# Design review: a minibinder against cyanobacterial DNA polymerase subunit beta

The starting design was a 63-residue minibinder in which a helix and three strands met the target, DNA polymerase subunit beta from Cyanobacteriota. All structures and effects on binding described here were inferred by computation, and none was measured.

Target sequence: MTTEISDRTSNESHYRQIYHRLGTTPEQLAQFCQRWQIVELSLFGSILRDDFNMNSDVDLLVTFKPNHSWGLEFIQMREQLSTLFNRPVDLMTRQSIINSPNILRRENILDSAEVIYVQKLEFILSQES

Starting binder sequence: SEKEIEREIKRIAERLAEKLKEEYKGKKPMFVFVPVKLKGETYLLFFAIDEKGEVTPLWWGKQ

A model of the two together, with the target as the first chain:
């Protein structure tokens, strides 16, 4: 009876730690991503490690909906994320890392990144209602 | 009623968890947000998937 709960508690503990470190909620993060047409957001760097501390930045990889163009808005987006997380934010597109000539940095970032937001584009269950 | 909506959301979440488990088998841990349309309204469901493929519904809200 009691053994069935252990795995759910472990999963919940990991995700609670991530959002605690971020200082936000899934609802707030989703609202932000929808406002900025983000389809995928990933963490990397110290926030995923035990050496994360009060001086640490939040390092992010972002993917936008197709045909999105960002210029000066990228700076505004980074500032808004910094306010949301109450920490400096280092914001990069996933494509810019894929295109990076620094092979070791590219592999390290891409292999370690943890997706914290991805929105399935469409799912409808109207027949079930 | 809100109770009826909540009951249906939980039922849908359980079915989606099984589908996500199969779809994301062998993938890195991640958070997945799934929009669901129920009775003319859109709700956003939030799932966590661990490295073993275990899918946990964590949160839902009206959009």
């Amino acid at each position: 009876m009691t053994t069935e709960i252990s795995d759910r508690t472990s999963n919940e503990s990991h995700y609670r730690q991530i959002y605690h470190r971020l200082g936000t909620t899934p609802e707030q993060l989703a609202q932000f991503c929808q406002r900025w047409q983000i389809v995928e957001l990933s963490l990397f760097g110290s926030i995923l490690r035990d050496d994360f501390n009060m001086n640490s930045d939040v390092d992010l990889l972002v993917t936008f909906k197709p045909n999105h163009s960002w210029g000066l808005e990228f700076i505004q987006m980074r500032e808004q994320l910094s306010t949301l997380f109450n920490r400096p934010v280092d914001l990069m597109t996933r494509q810019s890392i894929i295109n990076s000539p620094n092979i070791l940095r590219r592999e390290n970032i891409l292999d370690s990144a943890e997706v914290i937001y991805v929105q399935k584009l469409e799912f409808i269950l109207s027949q079930e209602s | 009623s809100e109770k009826e909506i909540e009951r249906e959301i939980k039922r849908i979440a359980e079915r989606l968890a099984e589908k996500l488990k199969e779809e994301y088998k062998g993938k890195k841990p991640m958070f997945v947000f799934v929009p669901v349309k129920l009775k003319g309204e859109t709700y956003l469901l939030f799932f966590a998937i661990d490295e073993k493929g275990e899918v946990t519904p964590l949160w839902w809200g009206k959009q």

The binder's first strand ran alongside a strand near the target's C-terminus, with binder F31 and F33 making backbone hydrogen bonds to the stretch from target V115 to K120. Their rings also reached the target's helices: F31 lay against target Y15, I18 and Y19, and F33 against target P26 and A30. The binder's second and third strands covered more of this helical surface, while its helix met target K120, F123 and L125.

Each variant was made from the best design so far, called the parent, and compared with it. Substitutions always refer to the binder.

## The sheet face and the helix

The A48→D substitution, in the second strand, reduced predicted binding. The alanine had made no consistent contact with the target, and the variant could not be placed on the target reliably. A carboxylate may have been costly to shield from water here, and aspartate also tends to suit strands poorly.

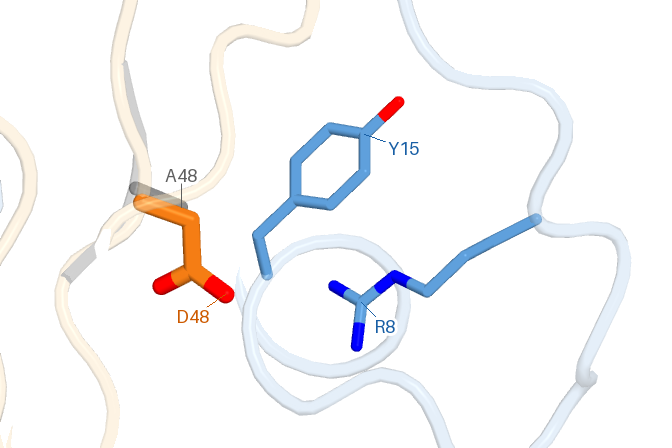
The A48→D substitution near target R8 and Y15, with the old side chain in gray, the new one in orange and target residues in blue. The close-ups each come from a single predicted structure, whose polar contacts are dashed; only those that persist from model to model count as bonds in the text.

Predicted binding was reduced by L16→F, in the helix. The leucine had rested against target F123, but with phenylalanine the binding arrangement became uncertain. The larger, more rigid ring may not have fitted the same space.

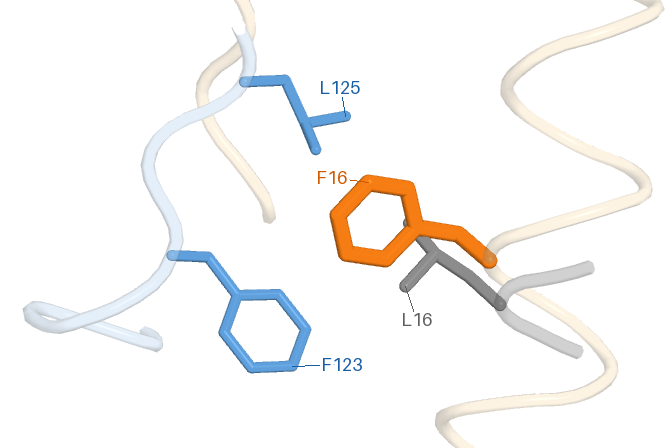
The L16→F substitution, with target F123 and L125.

## The paired strands

In the first strand, F31→R reduced predicted binding. The phenylalanine had sat among target Y15, I18, Y19 and I116, and no dependable model of the complex emerged with arginine. This largely hydrophobic patch probably offered little compensation for burying a charge.

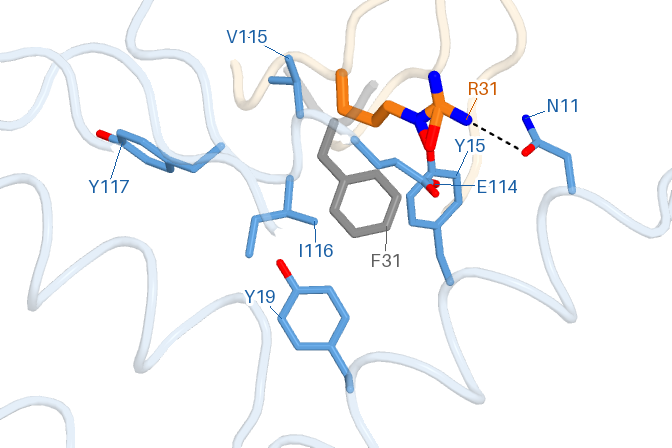
The F31→R substitution, with target residues including Y15, Y19 and I116.

The pair V32→S/V36→I, also in the first strand, reduced predicted binding. Binder V32 had contacted target V118 and K120, whereas V36 had only grazed target F123. The variant had no well-defined placement. Losing a nonpolar, strand-favoring valine to serine was a plausible cause, but neither substitution was tested alone.

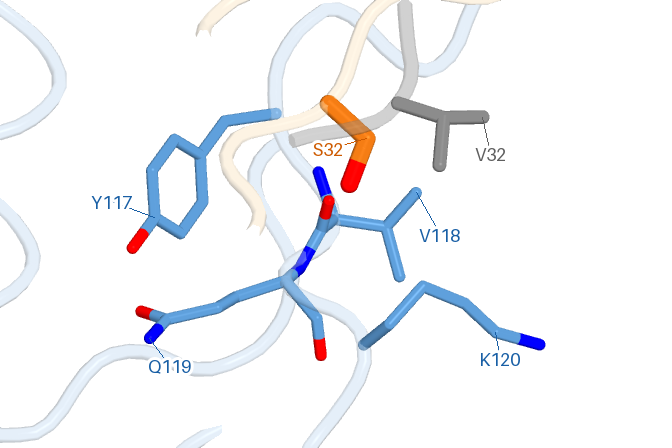
The V32→S substitution, with the variant laid onto the parent's pose beside target Y117 to K120.

With P35→T/I49→K, in the first and second strands, predicted binding was improved. The proline had simply leaned on target K120. Threonine made backbone hydrogen bonds with target K120 and E122, hydrogen-bonded to target Q119 and touched target L121. Binder position 49 made no lasting target contact before or after. In the binder's helix, K19 gained a salt bridge to target E122, while contacts with target F123 and L125 were lost. Both substitutions were carried forward.

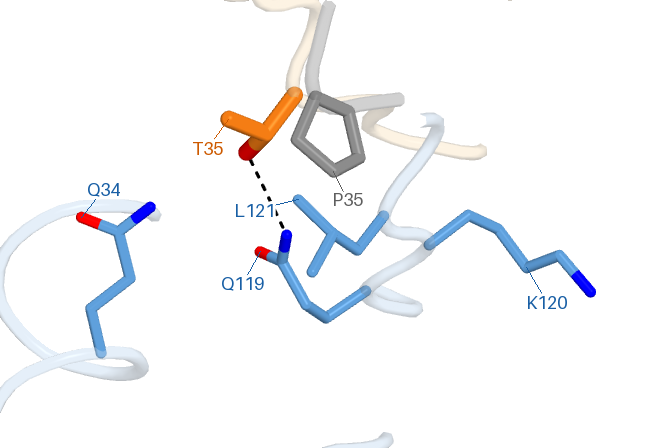
The P35→T substitution, with target Q34, Q119, K120 and L121.

The reversion T35→P, which left binder K49 in place, reduced predicted binding. The backbone hydrogen bonds at position 35 disappeared, as did the salt bridge to target E122. This isolated a contribution from threonine. Proline has no backbone NH to donate, so it probably cut the strand pairing short.

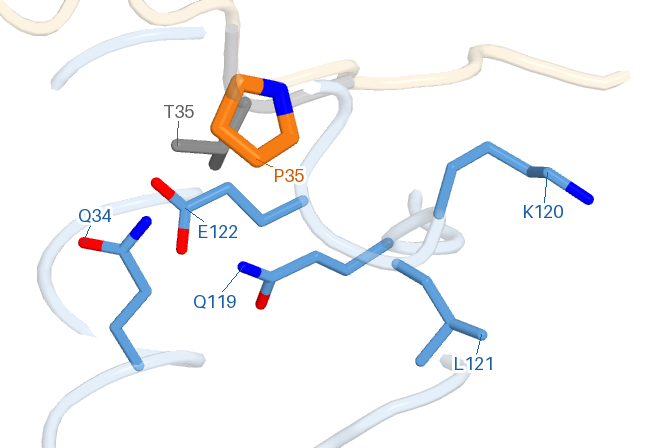
The T35→P reversion, with target Q34 and Q119 to E122.

## The surface facing the target's helices

F46→V, in the second strand, reduced predicted binding. In the parent, the ring had spanned target Y15, Y19 and P26, whereas the variant could not be positioned with confidence. Valine is hydrophobic too, but was probably too short to cover this patch.

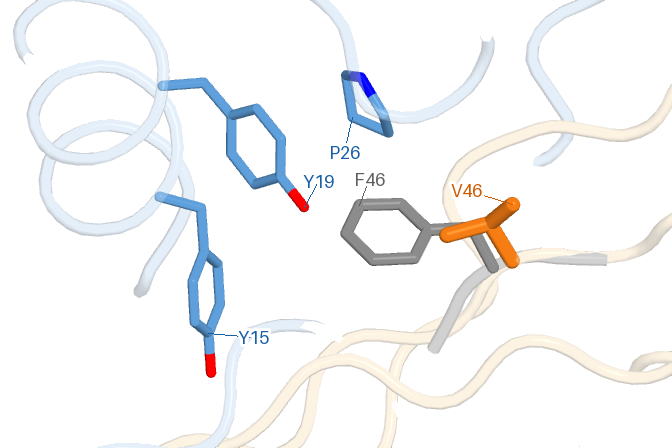
The F46→V substitution, with target Y15, Y19 and P26.

In the loop before the first strand, P29→R greatly improved predicted binding. Proline had only brushed target E114 and V115. Arginine lay against target H14 and E114 and hydrogen-bonded to H14, suggesting that its length and polar tip engaged a surface beyond proline's reach. Its positive charge may also have suited the nearby glutamate. This variant became the parent.

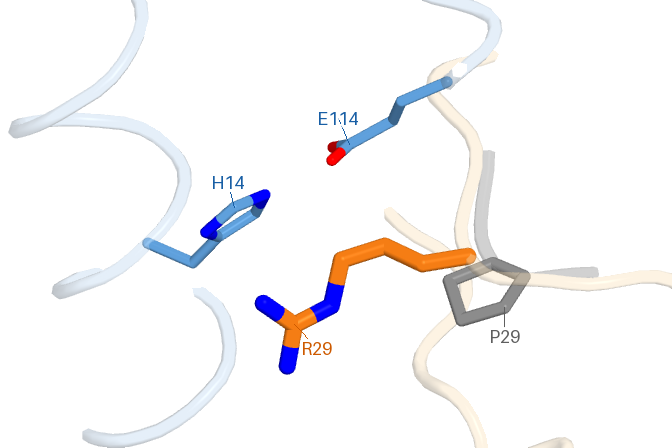
The P29→R substitution, with target H14 and E114.

Predicted binding was greatly reduced by V32→L/F46→D, in the first and second strands. Leucine kept the contact with target V118 but lost that with K120. Aspartate gave up target Y15 and Y19 and scarcely reached P26, and the hydrogen bond from binder R29 to target H14 was lost too. A short, charged group seemed a poor match for the aromatic patch, though the effects of the two substitutions could not be separated.

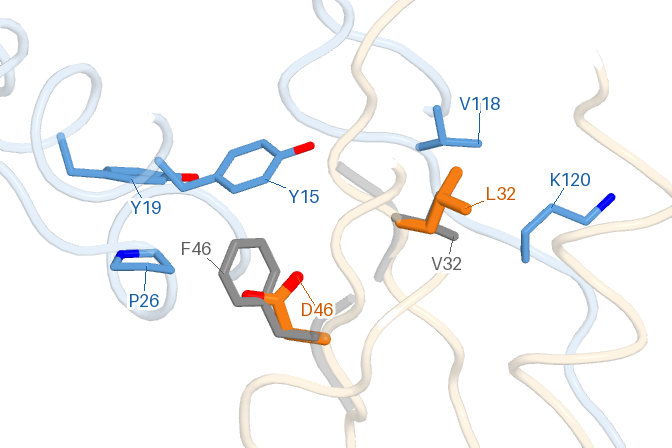
The V32→L/F46→D substitutions, with target Y15, Y19, P26, V118 and K120.

F33→W, in the first strand, greatly reduced predicted binding. Tryptophan retained the contacts with target P26, A30 and Y117 and the backbone pairing, although binder R29 lost its hydrogen bond to target H14. The local contacts did not explain so large an effect; the bigger ring may have strained the fit.

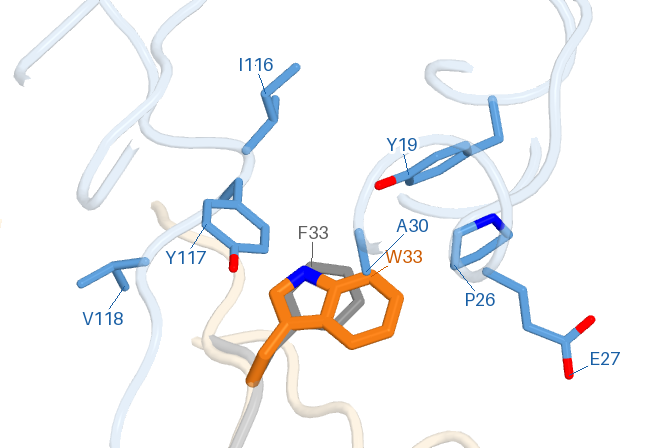
The F33→W substitution, with target residues including P26, A30 and Y117.

Back in the second strand, F46→M improved predicted binding and was kept. Methionine touched target Y15, Y19 and P26, just as phenylalanine had. Elsewhere, binder K28 gained a hydrogen bond to the backbone of target A113, binder F31 lost contact with target Y19, and binder E8 came near the like-charged target E128. A flexible nonpolar chain may have fitted the patch more comfortably than a ring, while keeping the reach that valine and aspartate lacked.

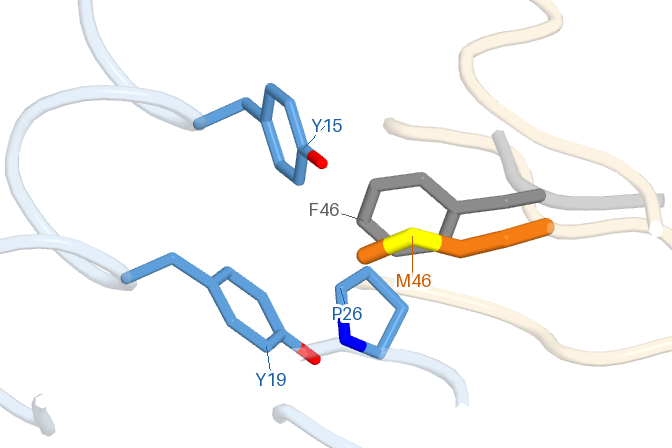
The F46→M substitution, with target Y15, Y19 and P26.

With F33→A, predicted binding was greatly reduced. Alanine still touched target Y117, but lost target P26 and A30 along with the backbone hydrogen bonds to target V118 and K120. The binder shifted, and its third strand picked up contacts with target T2 and I5. The ring therefore appeared to help hold the paired strands in position.

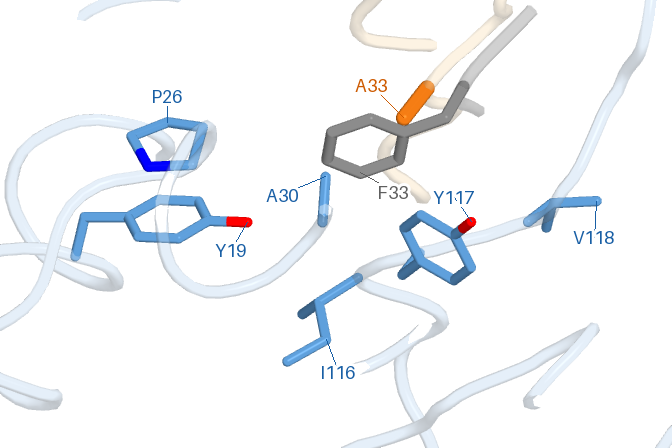
The F33→A substitution, with target residues including P26, A30, Y117 and V118.

## Around the target's N-terminus

L58→F, in the third strand, left predicted binding essentially unchanged and was not adopted. Phenylalanine kept leucine's contacts with target E12 and Y15, added target S6 and N11, and made a backbone hydrogen bond with target I5. Losses elsewhere, including that between binder F31 and target H14, may have offset these gains.

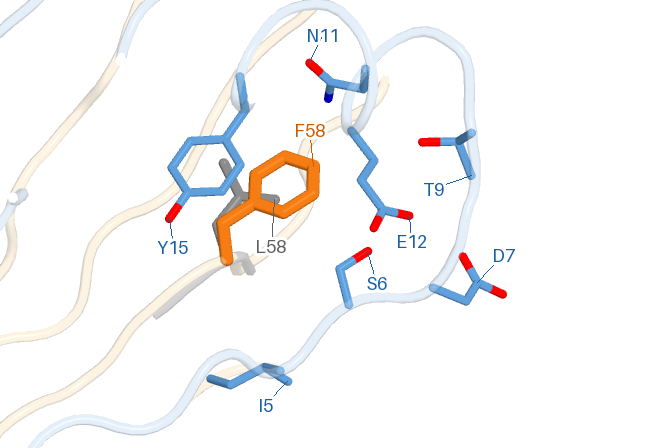
The L58→F substitution, with target residues including I5, S6, N11, E12 and Y15.

D50→H, in the second strand, greatly reduced predicted binding. Aspartate had only skimmed target D7 and N11, whereas histidine sat against N11 and hydrogen-bonded to it. However, binder F31 lost its contacts with target H14 and I18, even as it gained a backbone bond to target V118. The local gain may have come at the expense of more valuable packing.

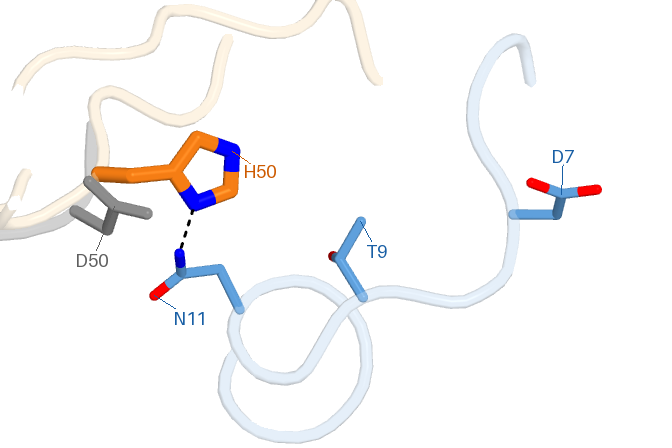
The D50→H substitution, with target D7, T9 and N11.

## The first strand and its adjoining loop

Predicted binding was greatly reduced with F33→Q. Glutamine preserved the backbone pairing and the contact with target Y117, but lost target P26 and A30. Taken with alanine and tryptophan, this suggested that pairing alone was insufficient and that the site favored a nonpolar group of about phenylalanine's size.

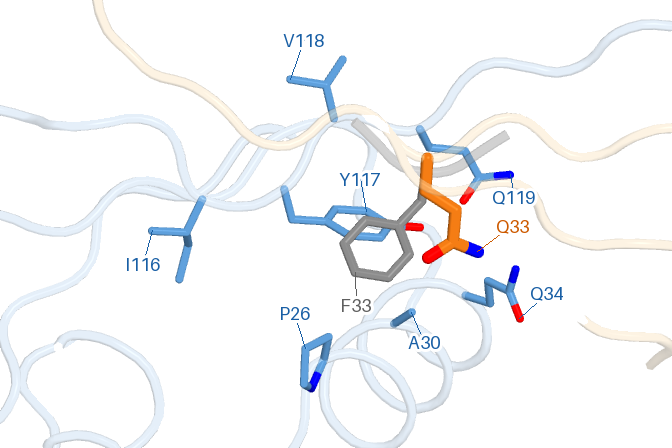
The F33→Q substitution, with target residues including P26, A30 and Y117.

After T35→Y, predicted binding was about unchanged, so threonine stayed. Tyrosine kept the backbone bonds to target K120 and E122, added contacts with target Q34 and Q119, and hydrogen-bonded to target Y117. Binder Q63 lost its hydrogen bond to target Q34. Set beside the proline result, this implied that an available backbone mattered more here than side-chain size.

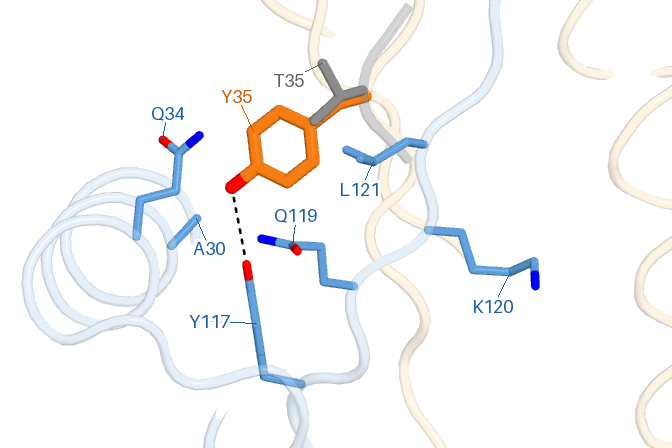
The T35→Y substitution, with target residues including Q34, Y117, Q119 and L121.

In the loop, R29→W greatly reduced predicted binding. Tryptophan contacted target H14 and E114, as arginine had, and also reached target N11, while binder K28 lost its bond to target A113. Arginine's hydrogen bond to target H14 was no longer evident in this parent, so its loss could not readily explain the result. Positive charge near target E114, or a more flexible side chain, may have been what counted.

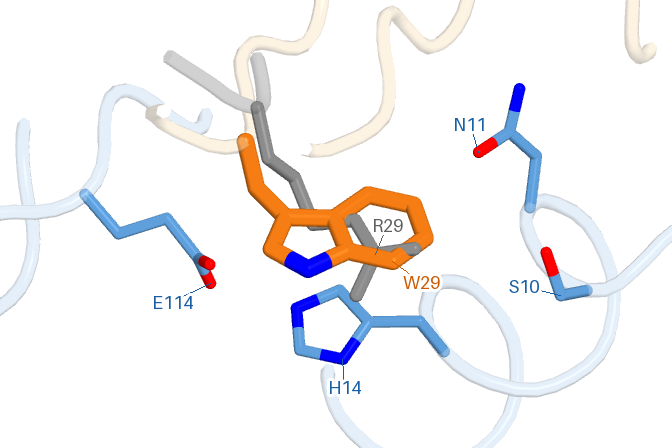
The R29→W substitution, with target S10, N11, H14 and E114.

At the far end of the first strand, K37→I left predicted binding effectively unchanged and was not retained. Lysine had lain against target F123, while isoleucine made only glancing contact with target E122 and I124. Binder E8 was also no longer close to target E128. Either the lysine contact contributed little, or relief of that repulsion balanced its loss.

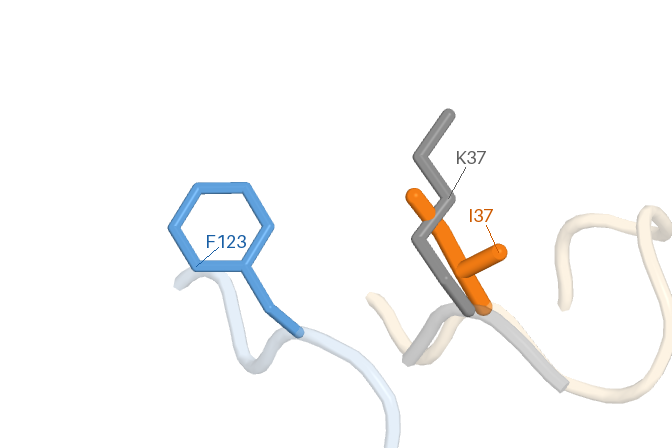
The K37→I substitution, with target F123.

## The interface as a whole

The best design was the parent established by F46→M. It carried P29→R/P35→T/F46→M/I49→K, its interface was modelled with confidence, and its predicted binding was greatly improved over the starting design.

Final binder sequence: SEKEIEREIKRIAERLAEKLKEEYKGKKRMFVFVTVKLKGETYLLMFAKDEKGEVTPLWWGKQ

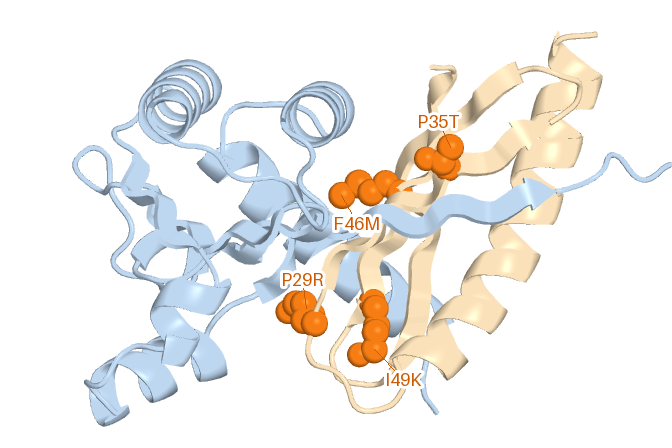
The whole final complex, with the target in pale blue, the binder in pale orange and side chains that differ from the start as orange spheres.

The predictions favored a binder strand paired with target V115 to E122, together with nonpolar side chains covering the neighboring target helices. On the binder, that meant keeping F31 against target Y15, I18 and I116, and F33 against target P26, A30 and Y117. Binder position 46 favored a long hydrophobic side chain, with methionine the best tried. Position 35 needed a backbone able to pair, which threonine and tyrosine both supplied, and position 29 favored arginine beside target H14 and E114. Binder K49 was carried along without evidence of a benefit of its own.

The predictions argued against proline at binder positions 29 and 35, tryptophan at 29 and 33, and a small or polar residue at 33. They also disfavored a short side chain at 46, arginine at 31, aspartate at 48, phenylalanine at 16 and histidine at 50. Positions 37 and 58 tolerated the substitutions tried without gaining from them. Extra contacts near the target's N-terminus never came with improved predicted binding, so the models favored preserving the strand pairing and the central hydrophobic packing over extending the interface there.